Student: An aspartate on one of the target's helices sits within reach of a whole run of antibody backbone. The target is a putative quinol monooxygenase from Mangrovibacterium, possibly just one domain of it, and the binder is an antibody Fv.

Target: MINVIATFAVLKEQTDCFLELAEELVNETVKEAGCIEYELIRDQDSRSVFIMVEKWESKEHLDSHSNSDHFRRIIPQISKLVEQEITVRVCNKVF

Starting heavy and light chains: VH: EVQLVESGGGLVQPGGSLRLSCAASEISLKNSILRWVRQAPGKGLEWVSDIGVFGTINYADSVKGRFSISRDNSKNTMYLQMSDLRAEDTAVYYCARENVFLADGGYVWGQGTTVTVSS VL: DIQMTQSPASLSASVGDRVTISCQASQDVGSYLNWYQHKPGRAPKLLIFDATKLRTGVPSRFSGSGSGTHFTLTISSLQPEDIATYYCLQLKDKVRTFGGGTKVEIK

Predicted starting complex, target first:
Amino acid sequence: MINVIATFAVLKEQTDCFLELAEELVNETVKEAGCIEYELIRDQDSRSVFIMVEKWESKEHLDSHSNSDHFRRIIPQISKLVEQEITVRVCNKVF
Amino acid sequence: EVQLVESGGGLVQPGGSLRLSCAASEISLKNSILRWVRQAPGKGLEWVSDIGVFGTINYADSVKGRFSISRDNSKNTMYLQMSDLRAEDTAVYYCARENVFLADGGYVWGQGTTVTVSS
Amino acid sequence: DIQMTQSPASLSASVGDRVTISCQASQDVGSYLNWYQHKPGRAPKLLIFDATKLRTGVPSRFSGSGSGTHFTLTISSLQPEDIATYYCLQLKDKVRTFGGGTKVEIK
């Protein structure tokens, strides 16, 4: 069981384009084997900051995700819409 | 500028062991697929192993069971532990990096380190 | 394993010539194919990724085409600095495989 937090600091004028791409990414990702949770949430105060909250059965499923057709098509496009590098934290549950 | 530097190559007898290192500078190995590729004298490029962003490991059949790839993101370094070395393992060993989050892939190669397996 | 067959094994062409190198996969690799340039004593250099995408900084005379099992690398106007060996690499299968290489020389 692996928890992942991915943070997107989106350029303010690009938030609609980001949300269209992110919605497609979520819709395809939830179909993947080993995807337990994959939900986009938005910072309440910094409205151009978005966070993907993910839970995966294994590291192998997560690596398969990063090599999937939808990931390889969509993530490079999202990368052009952010003001800084996408931050990814892979976490273990503490409690 | 050189962003990946391999080290640890050298002359070793058959059956011996070596540990190769690939140290990154000015780029992070986090969020990256890391690969070892080798070229034996007079031969083409041969893929050896890779380690995924999240730790999934694959090996070429020719090295499986003898080589072990690993990464230490805190030291910004990848390793290849080679054991039971054979004459056919003689090659220049390159490390390579791909960042799956970058639009252009963030592809970087090191300059290589030479491993010679000889009596 | 997926076998990658490159042709020709070597070629010789004049500066300004159009050069085409092919790569044939034994199984469908989709677009999971890269092209590399390798000069002796130097690190390999990625030219084309995902079969057709030109890497930033690579001259526009290089292009890639194909999907599935048949792929080509084209140099529209060969330059002296293009003397190298060119390799395809499939990344579809867990076991990655290079083609045998194509050595390009100037007449």

Tutor: That is the target's Asp63, which hydrogen-bonds to the backbone of heavy residues 53 to 56 in CDR-H2. All the structures and binding effects here come from prediction, not laboratory measurement. Numbering runs sequentially along each chain. Antibody residues are marked heavy or light, and the rest are the target's.

Student: Heavy Val53 offers its backbone to Asp63, and light Asp50 forms a salt bridge with Arg72. Would heavy V53Q + light D50R lose grip on the target?

Tutor: Yes, its grip is predicted to loosen, so the starting design remains the current lead. Heavy Gln53 keeps the backbone bond, but light Arg50 puts a positive charge beside Arg72, and light Tyr32 stops packing there. Repulsion is a likely cause, though the swaps aren't separated.

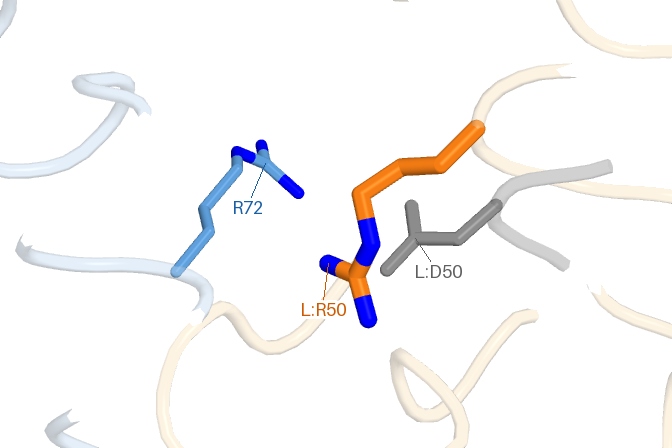
Light D50R beside Arg72, with the old side chain gray, the new one orange and the target blue. In every panel, a dashed line is a polar contact in that particular model; the description keeps to bonds found in a majority of the models.

Student: Light Tyr32 lies against Arg72 and hydrogen-bonds to it, to Asp69 and to the Asn67 backbone. Is light Y32F a poorer binder?

Tutor: No, it is predicted to be about equivalent, and the lead stays. Phenylalanine rests against Asp69 and Arg72 without those bonds, suggesting that the hydroxyl adds little.

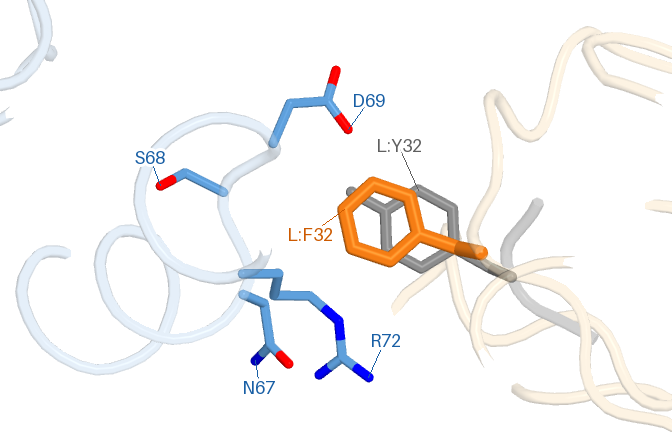
Light Y32F with Asn67, Asp69 and Arg72.

Student: Heavy Asn31 grazes Glu85, Ile86 and Val88, while heavy Val100 packs against Phe71. Is heavy N31H + V100L a gain-of-binding variant?

Tutor: No, it loses binding in the model. Heavy His31 meets Glu85 and Val88 and bonds to the Ile86 backbone, while heavy Leu100 touches Ser66 and Phe71. The added contacts don't explain the loss.

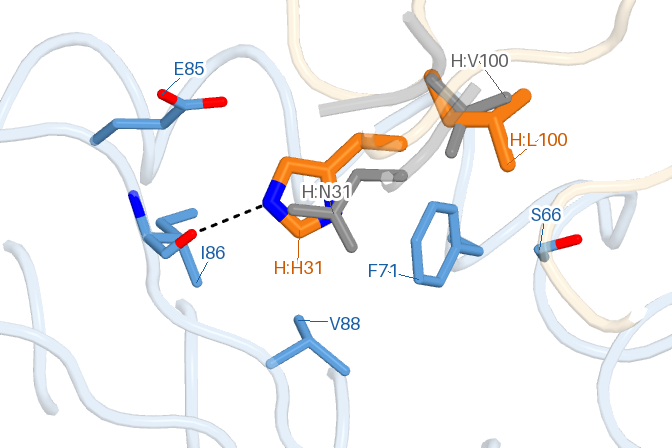
Heavy N31H + V100L with Ser66, Phe71, Glu85, Ile86 and Val88.

Student: Heavy Phe54 nestles against Leu62, Asp63 and Val90, with its backbone bonded to Asp63. Does heavy F54L reduce binding?

Tutor: Yes, predicted binding falls sharply, and the model cannot place the antibody reliably. Leucine is hydrophobic too, so this patch probably needs the size or flat face of the ring.

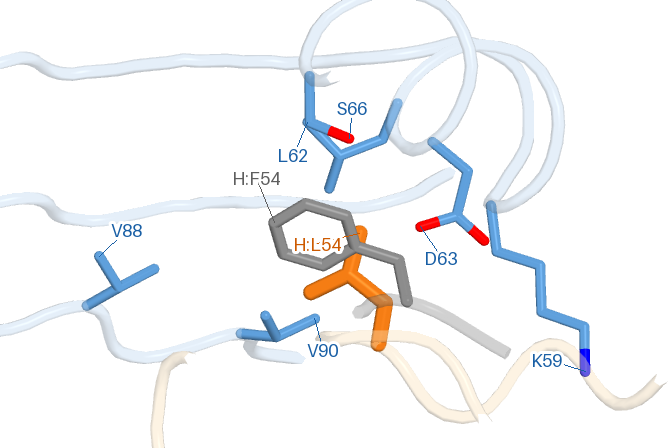
Heavy F54L with Leu62, Asp63, Val88 and Val90.

Student: Back to light Tyr32 and its bonds to Asn67, Asp69 and Arg72. Is light Y32M worth it?

Tutor: Not for binding, as little change is expected, and the lead stays. Methionine only brushes Asn67 and Arg72. Apparently neither the hydroxyl nor the ring is essential here.

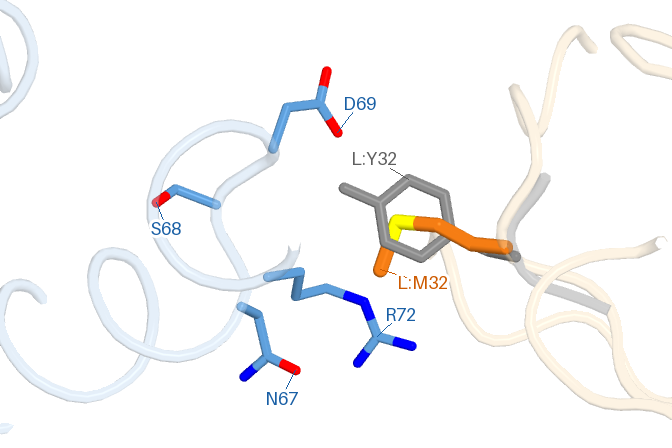
Light Y32M with Asn67, Asp69 and Arg72.

Student: Heavy Asn31 skims Glu85, Ile86 and Val88, and heavy Leu102 just reaches Ser79. Does heavy N31R + L102N improve affinity?

Tutor: No, predicted affinity drops. Heavy Arg31 forms a salt bridge with Glu85, while heavy Asn102 makes only glancing contact with Pro76. An exposed salt bridge may gain too little to offset losing the leucine, but either swap could be responsible.

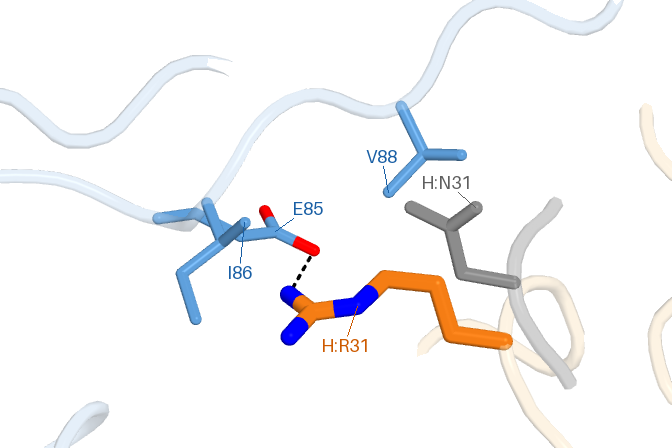
Heavy N31R with Glu85, Ile86 and Val88.

Student: Heavy Val100, in CDR-H3, sits against Phe71. Would heavy V100R lose grip?

Tutor: No, its modelled grip tightens, and this variant becomes the current lead. Arginine hydrogen-bonds to Asn67 and the Ser66 backbone, and lies along Asn67 and Arg72. Heavy Asn31 also settles on Val88 and heavy Leu102 on Glu85, though heavy Phe101 leaves Ile75. The gain may come from the longer polar reach, a reseated loop, or both.

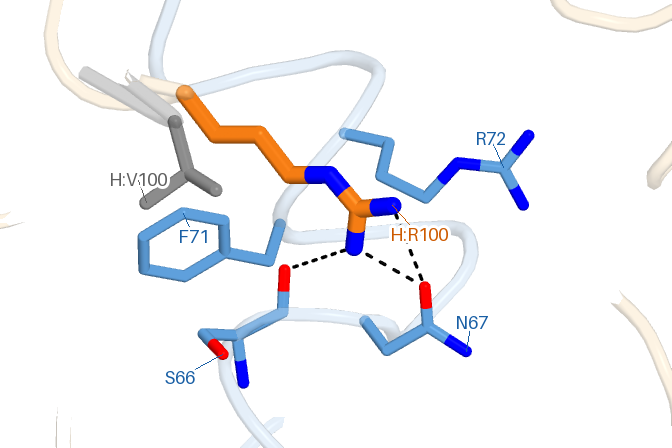
Heavy V100R with Ser66, Asn67, Phe71 and Arg72.

Student: Heavy Thr56 touches Glu60 and bonds to Asp63 through both hydroxyl and backbone, while light Asp50 pairs with Arg72. Is heavy T56Y + light D50W a poorer binder than the current lead?

Tutor: Yes, a poorer one by prediction. Both rings find packing, but the hydroxyl bond and salt bridge disappear, as does heavy Gly55's backbone bond to Asp63. Bulk seems a poor substitute for these polar partners, though the cost can't be divided between the swaps.

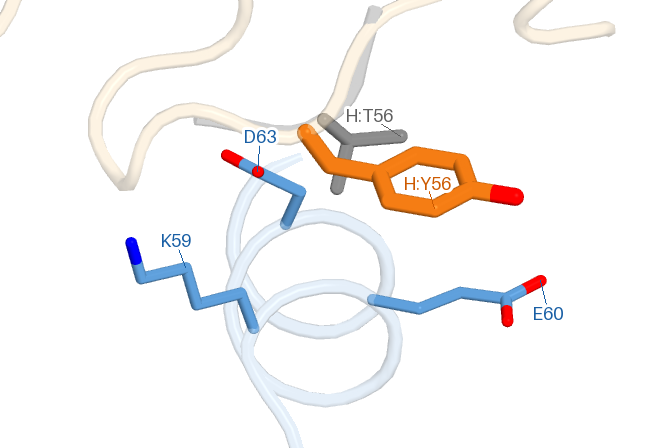
Heavy T56Y with Lys59, Glu60 and Asp63.

Student: Heavy Gly55 bonds to Asp63 through its backbone. Should heavy G55F count as a gain-of-binding variant?

Tutor: No, it is computed to lose binding. The ring hardly reaches Lys59, and both heavy 55 and heavy Val53 lose their bonds to Asp63. Glycine allows backbone angles that other residues resist, and this turn probably needs them to wrap the carboxylate.

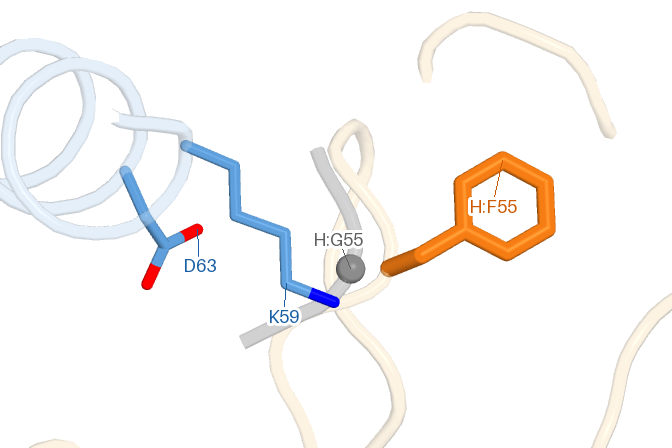
Heavy G55F with Lys59 and Asp63.

Student: Heavy Phe54 now covers Leu62, Asp63, Val88 and Val90, and heavy Leu102 rests on Glu85. Does heavy F54R + L102V reduce binding?

Tutor: Yes, the predicted loss is large, and no trustworthy pose emerges. A charge is ill suited to that hydrophobic patch. Since heavy F54L alone was similarly damaging, I suspect losing the ring, although heavy L102V may contribute.

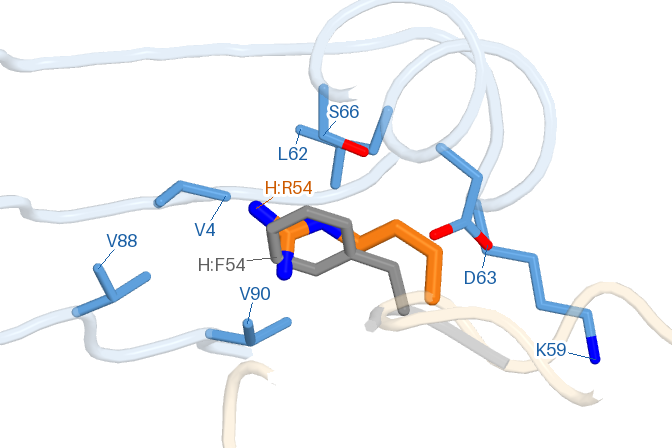
Heavy F54R laid onto the earlier design's pose, with Leu62, Asp63, Val88 and Val90.

Student: Light Gly30 has no lasting contact with the target. Is light G30K worth it?

Tutor: Probably, yes. A gain is predicted, making this the current lead. Lysine reaches Asp69 and forms a salt bridge, while several hydrogen bonds elsewhere rearrange. Matching a charge at the edge of the site plausibly helps, and no earlier side chain is sacrificed.

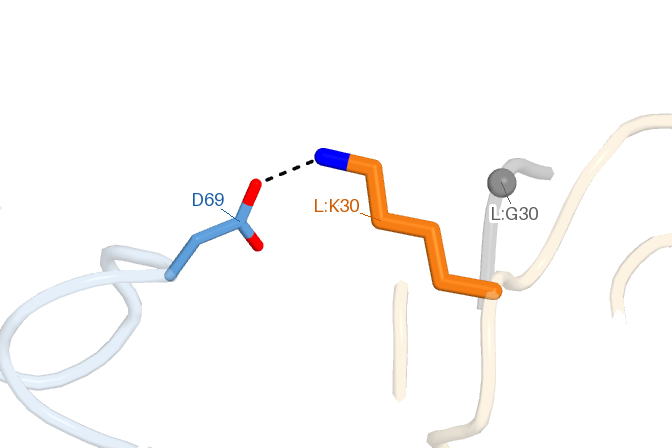
Light G30K with Asp69.

Student: Heavy Leu102 still leans on Glu85. Does heavy L102G improve affinity?

Tutor: No, computed affinity drops. Glycine only skims Pro76 and Ser79, and the neighboring heavy Ala103 loses a backbone bond to Ser79 as heavy Phe101 regains one. This swap comes alone, so it suggests that leucine supplies useful packing or steadies the loop.

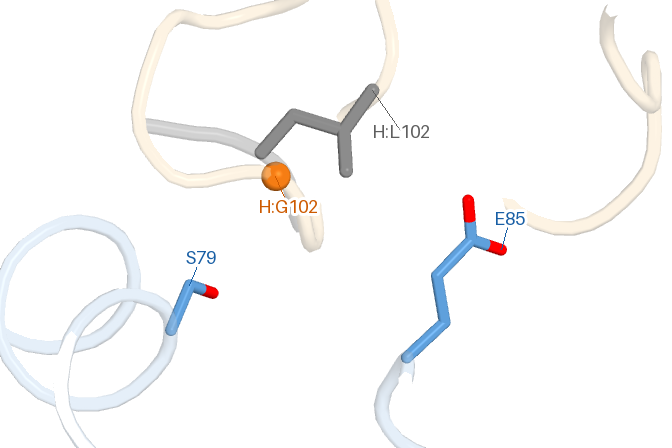
Heavy L102G with Ser79 and Glu85.

Student: Heavy Gly52 scarcely touches Asp63. Heavy Arg100 bonds to Ser66 and Asn67 but lies near the like-charged Arg72. Would heavy G52L + R100P lose grip?

Tutor: No, the predicted grip tightens, and this is now the current lead. Heavy Leu52 packs against Asp63, while heavy Pro100 lightly touches Ser66, Phe71 and Ile75. Light Asp50 regains a salt bridge with Arg72 that had lapsed, though light Lys30 stops packing on Asp69. Leucine may fill a gap, and proline may stiffen the loop while removing repulsion. Neither swap can take the credit alone, but arginine's hydrogen bonds appear dispensable.

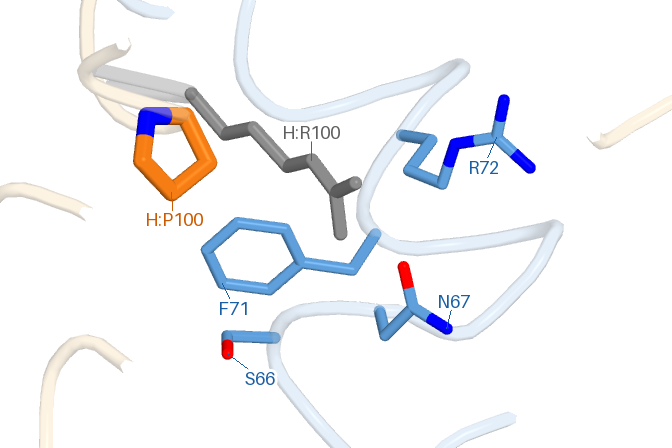
Heavy R100P with Ser66, Asn67, Phe71 and Arg72.

Student: Light Ser31 only brushes Arg72. Is light S31Y a poorer binder?

Tutor: No, the model finds it roughly equivalent, so it isn't carried forward. Tyrosine packs against Asp69 and hydrogen-bonds to it, while light Tyr32 loses its bond to the Asn67 backbone. Such exposed bonds may be worth little, since water competes for them.

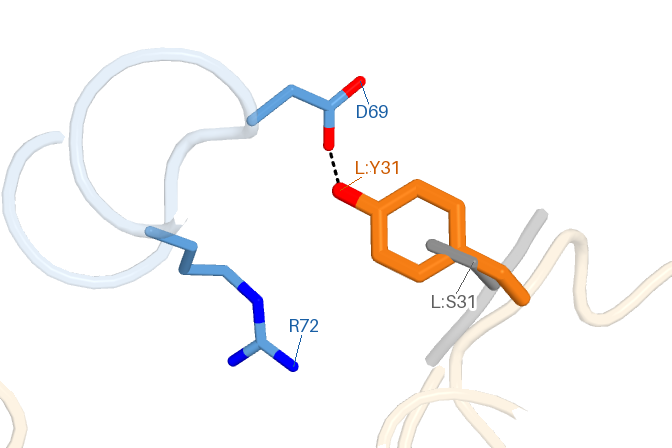
Light S31Y with Asp69 and Arg72.

Student: Heavy Phe101 packs against Phe71 and Val88. Is heavy F101I a gain-of-binding variant?

Tutor: No, a loss is predicted. Isoleucine touches Phe71, Ile75 and Ile86, and its backbone bonds to Ser79, but it gives up Val88. The ring probably spans the space between helix and strand better than a shorter, branched side chain.

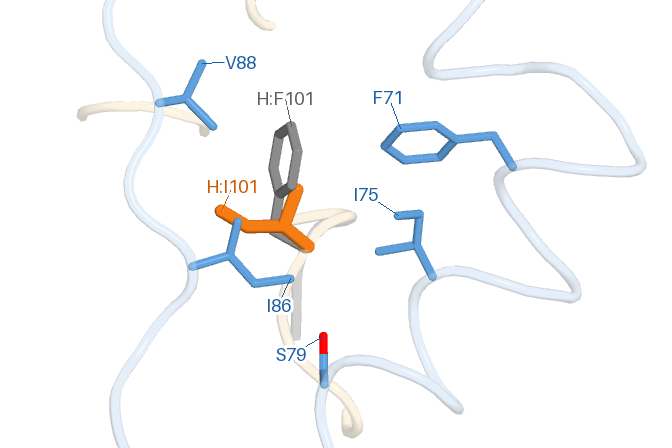
Heavy F101I with Phe71, Ile75, Ser79, Ile86 and Val88.

Student: Heavy Leu52 sits against Asp63. Does heavy L52I reduce binding?

Tutor: Yes, modelled binding falls steeply. Isoleucine still packs against Asp63, and heavy Phe54 and Phe101 even add contacts, so the contacts don't account for it. Branching next to the backbone might strain the turn around Asp63, but that is conjecture.

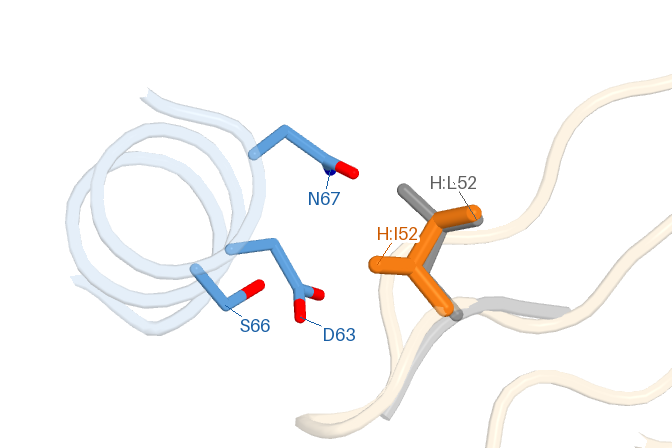
Heavy L52I with Asp63, Ser66 and Asn67.

Student: Heavy Asn31 grazes Ile86 and Val88, and heavy Leu102 packs against Glu85. Is heavy N31Y + L102S worth it?

Tutor: Probably not, as binding is predicted to fall. Heavy Tyr31 lies on Val88 and Val90, but heavy Ser102 leaves Glu85 and hardly meets Pro76 and Ser79. That resembles heavy L102G, so losing leucine may be enough to explain it, leaving the tyrosine's effect unknown.

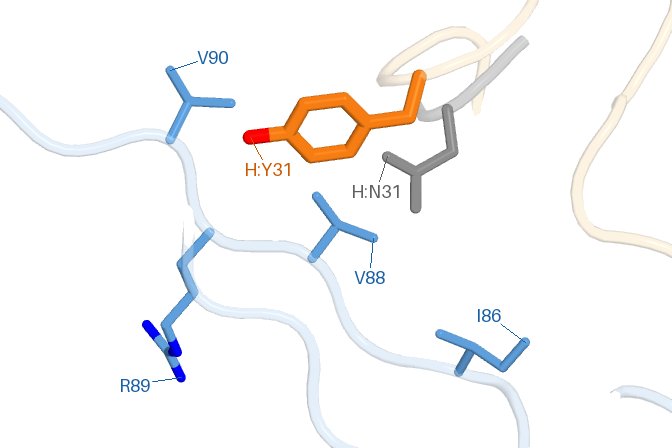
Heavy N31Y with Ile86, Val88 and Val90.

Student: Which design comes out best overall?

Tutor: The one carrying heavy G52L + V100P and light G30K, with the proline reached by way of arginine. Its interface is confidently modelled, and it is predicted to bind far better than the start.

Final heavy and light chains: VH: EVQLVESGGGLVQPGGSLRLSCAASEISLKNSILRWVRQAPGKGLEWVSDILVFGTINYADSVKGRFSISRDNSKNTMYLQMSDLRAEDTAVYYCARENPFLADGGYVWGQGTTVTVSS VL: DIQMTQSPASLSASVGDRVTISCQASQDVKSYLNWYQHKPGRAPKLLIFDATKLRTGVPSRFSGSGSGTHFTLTISSLQPEDIATYYCLQLKDKVRTFGGGTKVEIK

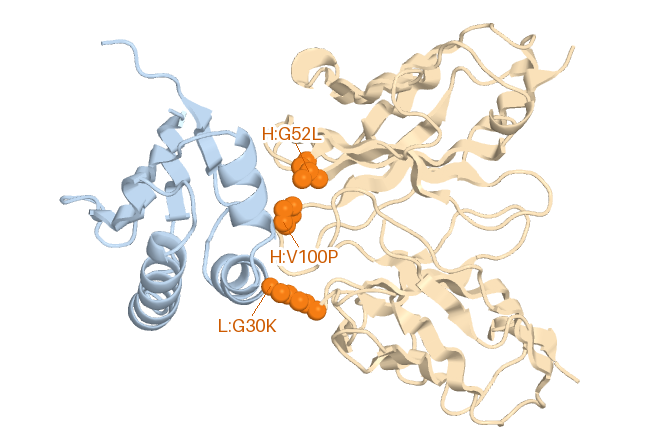
The final complex, with the target pale blue, the binder pale orange and the side chains that differ from the start as orange spheres.

Student: So what does this target want from a binder?

Tutor: The predictions favor a CDR-H2 turn that wraps Asp63 in backbone hydrogen bonds, with glycine at heavy 55 and threonine's hydroxyl alongside at heavy 56. They favor aromatic rings on the hydrophobic surface: heavy Phe54 against Leu62, Val88 and Val90, and heavy Phe101 against Phe71 and Val88. Leucine suits heavy 102, and leucine at heavy 52 works together with proline at heavy 100.

On the light chain, they favor complementary charges, with light Asp50 facing Arg72 and lysine at light 30 near Asp69, although the lysine's contact is not prominent in the final model. Light 31 and 32 tolerate the swaps tried.

They argue against replacing either phenylalanine, adding bulk at heavy 55, putting isoleucine at heavy 52 or shrinking heavy 102. Less certainly, they discourage a positive charge at light 50. Extra contacts alone are a poor guide, since larger residues at heavy 31 add them, yet every paired variant carrying one is predicted to bind less well.